# Side-chain replacements in a nanobody against an actinomycete thioredoxin-family protein

The target was a thioredoxin family protein from Actinomycetes, and the sequence used may be a single domain of it.

Target sequence: MEIVVLTVPDCPHAPLLEEHLSRAMADVGLDGPIVRRTVNSAEDARLRGMRGSPTLLVDGVDPFAVAGMPVSVSCRVQKVPSVAALRQVLRRKSASGDPIPGQQVTVHASSTT

The site addressed on the target combined a greasy patch (F64, V66, M69), the neighboring loop residues P70, K79, V80 and P81, and a helical edge with A85, Q88, V89 and R92. The binder was a nanobody of 126 residues, numbered sequentially along the chain.

Starting binder sequence: QVQLVESGGGSVQAGGSLRLSCAASGNTELIFAMGWFRQAPGKEREGVAALLWWSGEPYYADSVKGRFTVSLDNAKNTVYLQMNSLKPEDTALYYCAAREDFRDKDVLRPSSYNYWGQGTQVTVSA

In silico complex, binder last:
């Protein structure tokens, strides 16, 4: 699992997001680095899919992206995702009990009998 | 546990302006997005404007783009809807709503919202 935090210079919210990520990773039993990447231009933001600073990418995908979300280098975030929301994201990516969209995750009790 | 309280509805002539407020309280850390929805008599509830809770990034229905502005006061956990150039077809019961779900990519879809206010009436007369 690759965890990247995209940020712009002087954005004060990237460290807070990283703190929440570290706590959420510990809660779900994940270890590994949180890679911070500084984005310095609009072209780099487009190439990396930055949608404001900070942007979280998990395996190259922003789990909080919505339709019509613009690519942006703006640091206008006053809050960061909660530890609980991040646990939810990390559990889905680590194949936790959360279902894949459009699929029901069924633990087959008969698989051992 | 997120509570939403709307205010600011009322009656106005076409071309007028109103500002709606929605104060969020409780476990507001659960919020992914907040939005404004409206329902005219005999019509389905529809998304008007929304913003992502953490970034304040705004989204608008095409019918209100350029006339309405959604904004967030982080210190007060309050979302505003500034409605300018109002038309009679904007007449509806306006709801504030919040959603925890971040998987639905349509930020204006009513069915993805978990918490709803009681609504505030907006009436625009010709």
């Amino acid at each position: 699992m690759e965890i990247v935090v995209l940020t712009v210079p002087d954005c004060p919210h990237a460290p807070l997001l990283e703190e929440h990520l570290s706590r959420a990773m510990a809660d779900v039993g994940l270890d590994g680095p949180i890679v911070r990447r500084t984005v310095n231009s609009a072209e780099d933001a487009r190439l990396r899919g930055m949608r404001g600073s900070p942007t979280l990418l998990v395996d190259g995908v922003d789990p909080f992206a919505v339709a019509g979300m613009p690519v942006s280098v703006s640091c206008r975030v006053q809050k960061v995702p909660s530890v609980a929301a991040l646990r939810q994201v990390l559990r889905r990516k680590s194949a936790s009990g959360d279902p894949i969209p459009g699929q029901q995750v069924t633990v087959h009790a008969s698989s051992t009998t | 546990q997120v509570q939403l309280v709307e205010s600011g509805g009322g009656s106005v002539q076409a071309g007028g302006s109103l500002r709606l407020s929605c104060a969020a309280s409780g476990n507001t850390e659960l919020i992914f997005a907040m939005g404004w929805f409206r329902q005219a008599p005999g019509k389905e509830r529809e998304g008007v404007a929304a913003l992502l809770w953490w970034s304040g990034e705004p989204y608008y229905a095409d019918s209100v783009k350029g006339r309405f502005t959604v904004s967030l006061d982080n210190a007060k956990n309050t979302v505003y809807l500034q409605m300018n150039s109002l038309k009679p077809e904007d007449t509806a019961l306006y709801y504030c709503a919040a959603r925890e779900d971040f998987r639905d990519k349509d930020v204006l879809r009513p069915s993805s919202y978990n918490y709803w206010g009681q609504g505030t009436q907006v009436t625009v007369s010709a």

All structures and outcomes below were computed, not measured, so real binding may differ from what is reported. In the starting model, CDR1 residue F32 lay against target F64 and V66. CDR2 residues L52 and Y59 covered V66 and M69, while W54 reached F64, K79, V80, P81 and A85. CDR3 supplied F102, R103, K105 and V107. Each mutant was compared with the baseline, the best design so far, and replaced it only if predicted to bind tighter.

Mutant 1. The L30F replacement, in CDR1, probably made a looser binder than the baseline, which was retained. L30 had no steady contact with the target, and F30 was not placed reliably by the model. The contacts therefore do not explain the loss; the larger aromatic side chain may simply have fitted poorly.

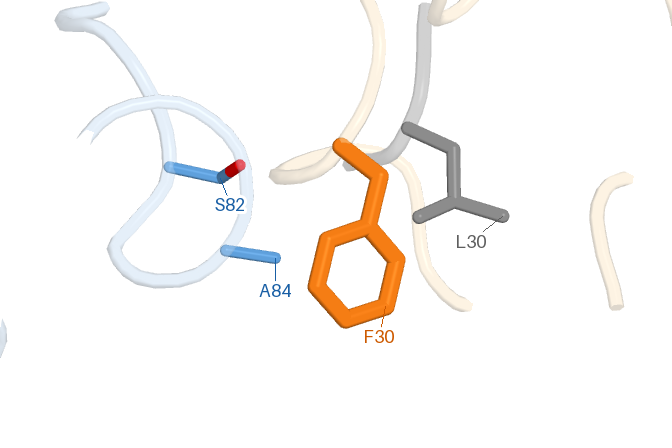
L30F near target residues S82 and A84, with the old side chain in gray, the new one in orange and the target's residues in blue. In every panel, a dashed line is a polar contact in that particular model; the text goes by what most predictions agree on, which may be fewer bonds.

Mutant 2. On this prediction, K105I in CDR3 would have made binding weaker, and the baseline stood. K105 had rested on target V66 and shared a backbone-to-backbone hydrogen bond with A67. I105 had no dependable placement. The loss of a charged, flexible side chain may have mattered, but the contacts do not settle it.

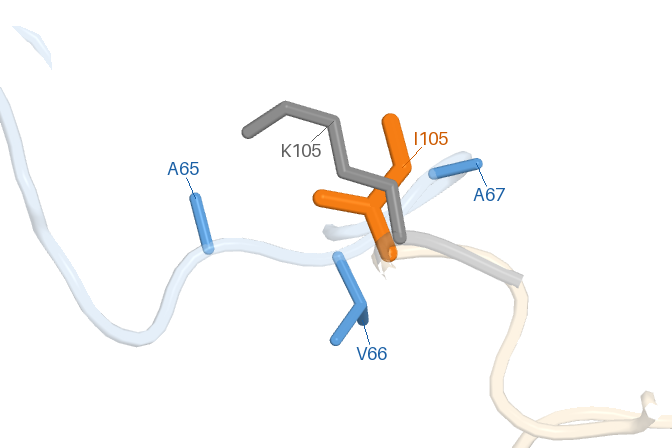
K105I laid onto the baseline's pose, near target residues A65, V66 and A67.

Mutant 3. The F32R mutant, changed in CDR1, was predicted to lose affinity, so F32 was kept. F32 had covered target F64 and V66, both hydrophobic. R32 could not be positioned with any certainty. A likely reason is that a positive charge is a poor substitute for a greasy ring on such a surface.

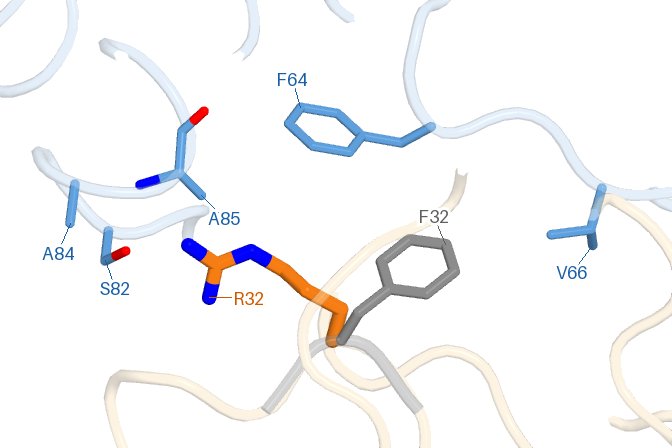
F32R laid onto the baseline's pose, near target residues F64, V66, S82, A84 and A85.

Mutant 4. F32Y, at the same CDR1 position, was probably looser than the baseline and was not adopted. Y32 kept the aromatic ring that had met target F64 and V66 but added a polar hydroxyl, and its pose was unreliable. That hydroxyl may have been unwelcome in greasy surroundings.

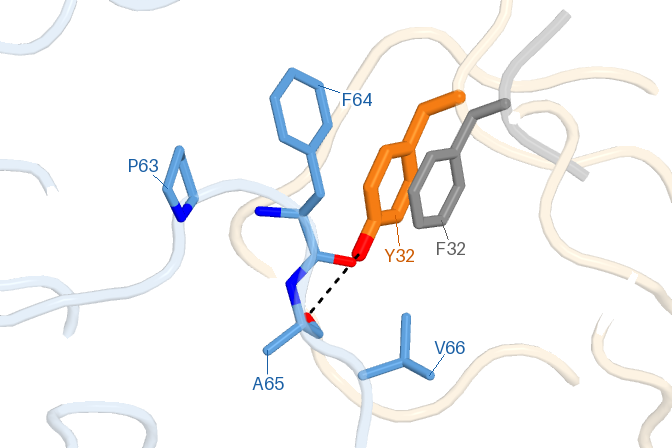
F32Y near target residues P63, F64, A65 and V66.

Mutant 5. On this prediction, the combined replacements L52V, W54Y and K105R would have made binding weaker, leaving the baseline in place. L52 had touched target V66 and M69. W54 had covered five residues, and its side chain had hydrogen-bonded to the backbone of V80. K105 had met V66 and A67. None of the new side chains had a trustworthy position. Smaller or more polar CDR2 side chains may have cost hydrophobic cover, but the three effects cannot be separated.

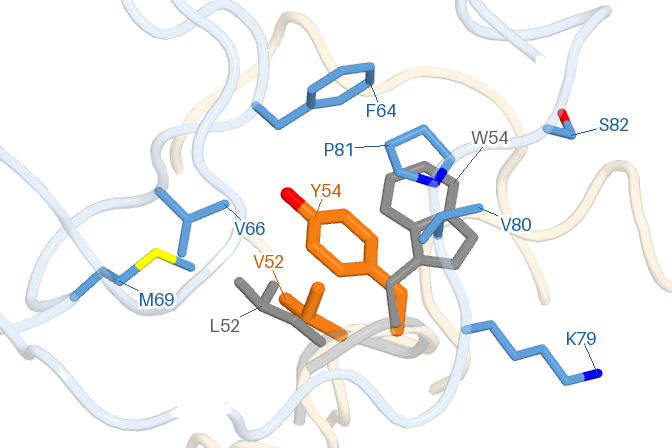
W54Y and L52V near target residues F64, V66, M69, K79, V80, P81 and S82.

Mutant 6. The R103P mutant, changed in CDR3, was predicted to lose affinity, and R103 stayed. R103 had lain against target R92, which carries the same charge, so removing it might have been expected to help. P103 was not reliably placed, and the contacts do not explain the loss. Proline's rigidity may have disturbed the loop.

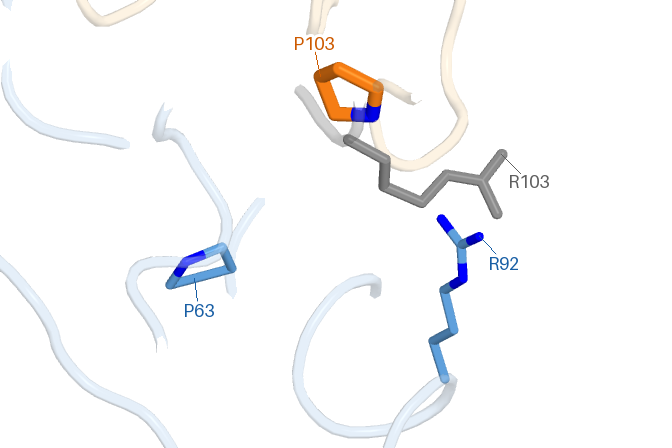
R103P near target residues P63 and R92.

Mutant 7. E29T, in CDR1, was probably looser than the baseline, which went forward unchanged. E29 had only grazed target S82, and the model gave T29 no dependable position. The replacement removed a negative charge, which may have mattered, although so slight a contact is weak evidence.

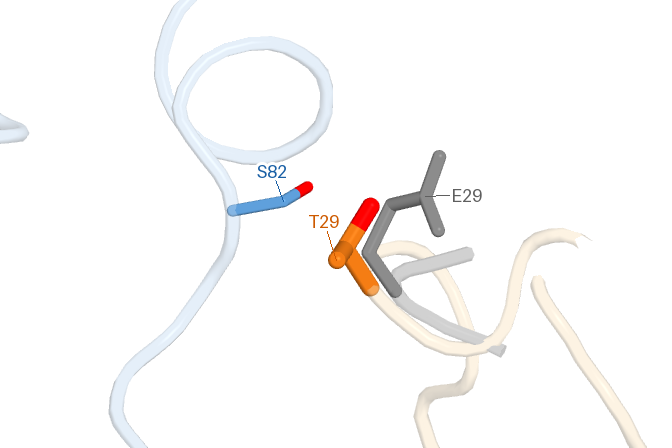
E29T laid onto the baseline's pose, near target residue S82.

Mutant 8. On this prediction, F102H in CDR3 would have made binding no different, and the baseline was not replaced. F102 had met target F64, Q88 and V89. H102 kept F64 and V89, and its side chain hydrogen-bonded to the backbone of P63. The pose shifted: L30 gained A84 and A85, while V107 lost V66. The new polar contact may have offset what was lost.

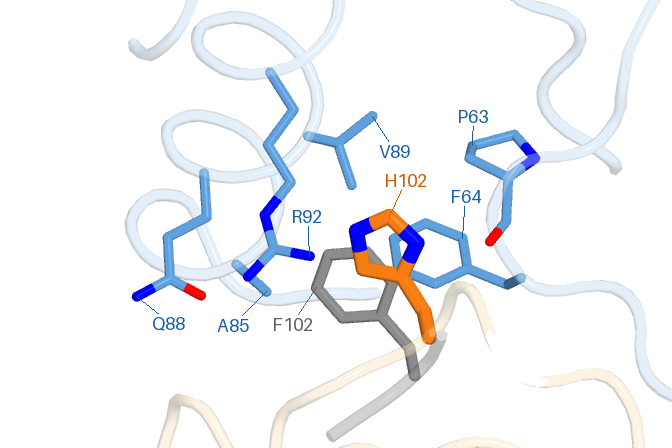
F102H near target residues P63, F64, A85, Q88, V89 and R92.

Mutant 9. The F32I mutant, in CDR1, was predicted to lose affinity, so F32 remained. I32 was still hydrophobic, yet it found no reliable place near target F64 and V66. It was smaller than phenylalanine and lacked the ring, either of which may have reduced cover, but the contacts do not say which.

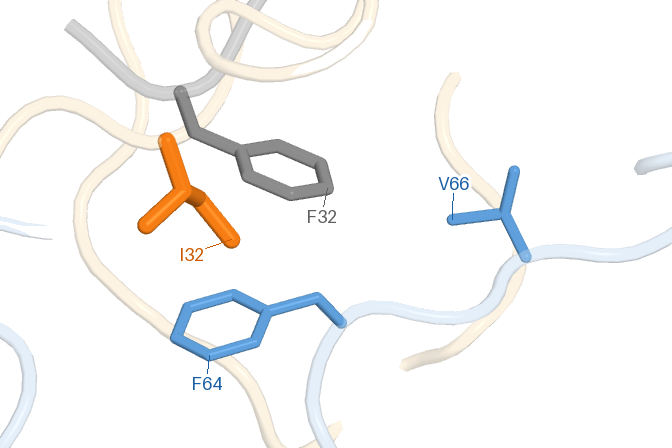
F32I near target residues F64 and V66.

Mutant 10. The CDR3 replacements R99A, F102P and R103T, made together, were probably looser than the baseline, and none was carried forward. R99 had no steady target contact, F102 had met F64, Q88 and V89, and R103 had lain by R92. All three new residues were placed without confidence. Losing the aromatic ring at 102 may have contributed, but no single replacement can be blamed.

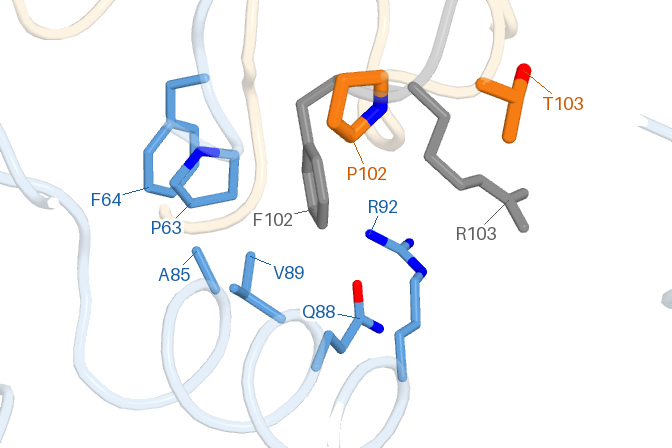
F102P and R103T near target residues P63, F64, A85, Q88, V89 and R92.

Mutant 11. On this prediction, F32K, W54V and R103T together would have made binding weaker, and the baseline held. F32 and W54 had both covered target F64, with W54 also reaching K79, V80, P81 and A85; R103 had sat beside R92. The new side chains lacked a credible arrangement. Trading two aromatic rings for a charge and a small side chain probably cost hydrophobic contact, though the shares are unknown.

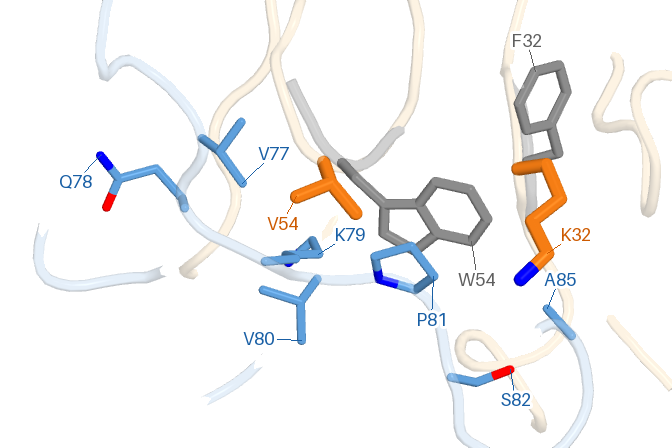
W54V and F32K laid onto the baseline's pose, near target residues V77, Q78, K79, V80, P81, S82 and A85.

Mutant 12. The F32V mutant, in CDR1, was predicted to lose affinity and was set aside. V32 was hydrophobic but much smaller than the phenylalanine that had covered target F64 and V66, and its pose was not trusted. Reduced cover is a plausible reason.

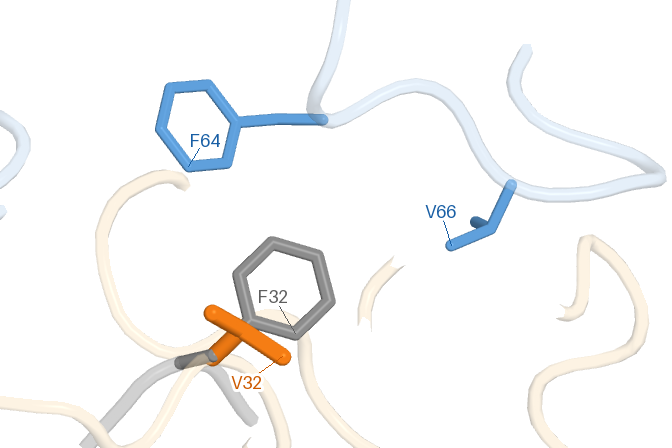
F32V near target residues F64 and V66.

Mutant 13. The trio F32Y in CDR1 with L52D and Y59L in CDR2 was probably looser than the baseline, which was kept. All three original residues had touched target V66, with L52 and Y59 also on M69. None of the replacements was confidently located. A negative charge at 52 suits a greasy patch badly, but its own effect was not isolated.

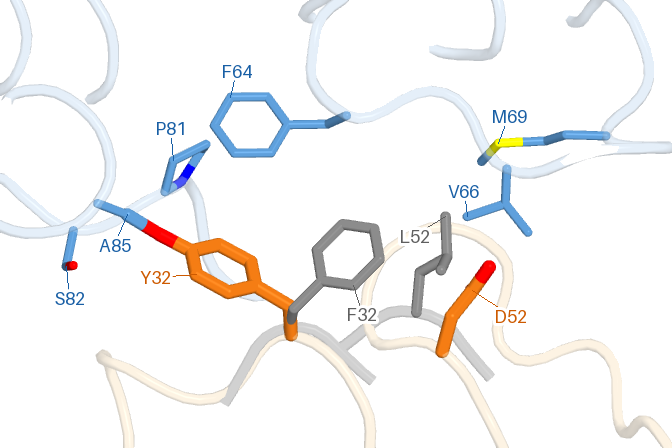
F32Y and L52D near target residues F64, V66, M69, P81, S82 and A85.

Mutant 14. On this prediction, F32L in CDR1 with W54F and E57D in CDR2 would have made binding stronger, and the trio became the new baseline. L32 kept target F64 but gave up V66. F54 kept K79, V80, P81 and A85 and formed a backbone-to-backbone hydrogen bond with K79. Residue 57 moved from P70 to a salt bridge with R76. The pose shifted, with N74 gaining a hydrogen bond to Q78 while L52 and Y59 left M69. The opposite charges of D57 and R76 may have helped, but credit cannot be divided.

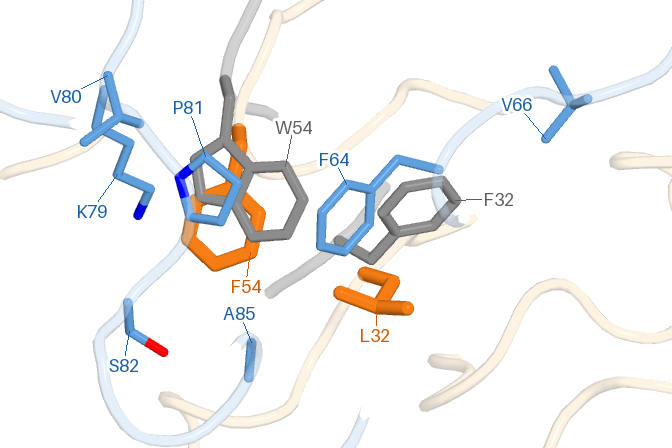
W54F and F32L near target residues F64, V66, K79, V80, P81, S82 and A85.

Mutant 15. The L52P mutant, in CDR2, was predicted to gain affinity and was carried forward as the baseline. L52 had touched only V66 in the preceding model. P52 met M69 instead, and its backbone hydrogen-bonded to Q78. The pose shifted again: A33 reached V66 and L51 reached Q78, while E29 and L30 left A84. Proline's compact, hydrophobic side chain may have suited M69.

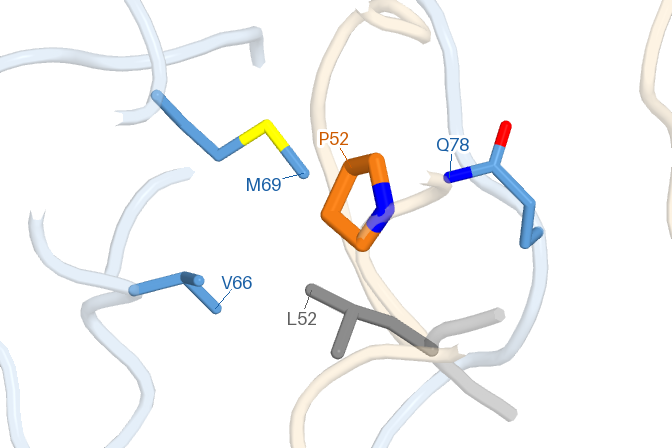
L52P near target residues V66, M69 and Q78.

Mutant 16. R99G, in CDR3, was probably tighter than the baseline and took its place. R99 had come to lie against target V66, whereas G99 had no steady contact. Elsewhere, F54 gained L17, P54 and V77 and gave up K79. Removing a large charged side chain from beside a hydrophobic residue may have eased the fit.

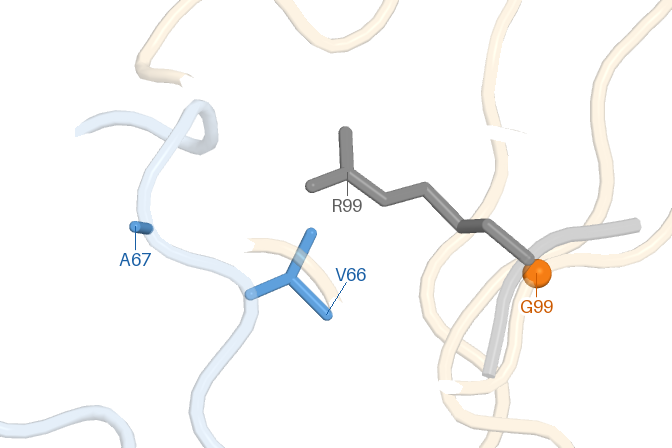
R99G near target residues V66 and A67.

Mutant 17. On this prediction, A50W in CDR2 would have made binding far weaker, so A50 was retained. A50 had made only a marginal contact with target M69, while W50 covered both V66 and M69. In exchange, A33 lost V66 and P52 lost M69. The bulky ring probably displaced neighbors that already filled this patch.

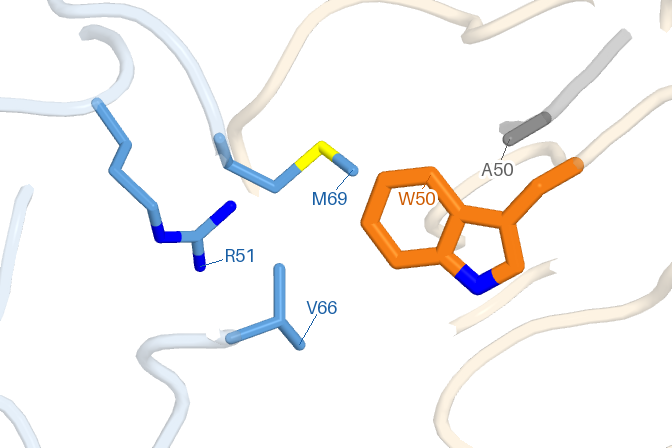
A50W near target residues R51, V66 and M69.

Mutant 18. The mutant combining L32F in CDR1, D57E in CDR2 and K105R in CDR3 was predicted to lose a great deal of affinity, and the baseline stood. F32 still met target F64, and R105 gained a backbone-to-backbone hydrogen bond with A67. However, D57's hydrogen bond to S74 gave way to a marginal contact between E57 and S72, A33 lost V66, and P52 lost its backbone bond to Q78. The longer acid may have fitted less well, but the three effects remain entangled.

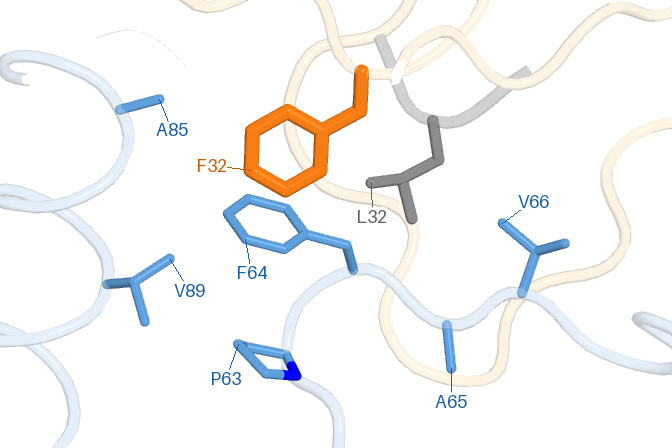
L32F near target residues P63, F64, A65, V66, A85 and V89.

The best design overall was therefore the one from mutant 16, carrying F32L, L52P, W54F, E57D and R99G. It was predicted to bind far more tightly than the starting nanobody.

Final binder sequence: QVQLVESGGGSVQAGGSLRLSCAASGNTELILAMGWFRQAPGKEREGVAALPWFSGDPYYADSVKGRFTVSLDNAKNTVYLQMNSLKPEDTALYYCAAGEDFRDKDVLRPSSYNYWGQGTQVTVSA

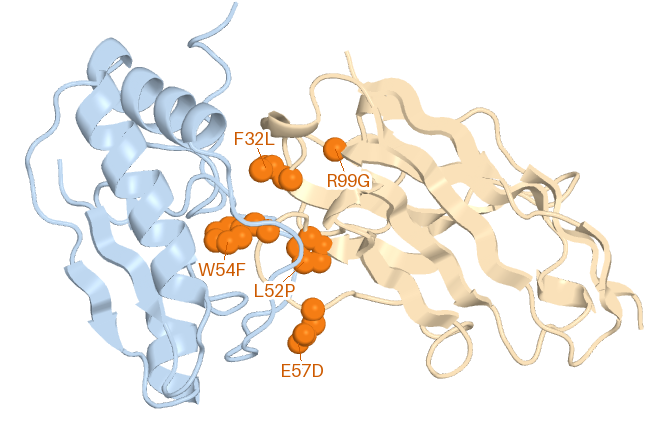
The whole final complex, with the target in pale blue, the binder in pale orange and the side chains that differ from the start as orange spheres.

What this target wants from a binder, as far as the predictions go, is a CDR2 that does most of the work. They favored phenylalanine at 54, set among target L17, P54, F64, V77, V80 and P81, although W54F was tested only alongside other replacements. They favored proline at 52, against M69 and Q78, and a small residue at 50, where tryptophan was strongly disfavored. Aspartate at 57 can pair with polar or positive residues such as S74 and R76, but its own contribution was never isolated.

In CDR1, position 32 faces F64 and appears to need a hydrophobic side chain, yet hydrophobicity alone was not enough: isoleucine and valine fared worse than phenylalanine. Leucine succeeded only as part of a trio. Charged or hydroxyl-bearing side chains there are best avoided.

In CDR3, the predictions favored glycine at 99 in the improved background. Position 102 tolerated histidine as well as phenylalanine, while proline failed in company. Changes at 103 and 105 never helped, though several were tested only in combination, so keeping arginine and lysine there is the cautious choice.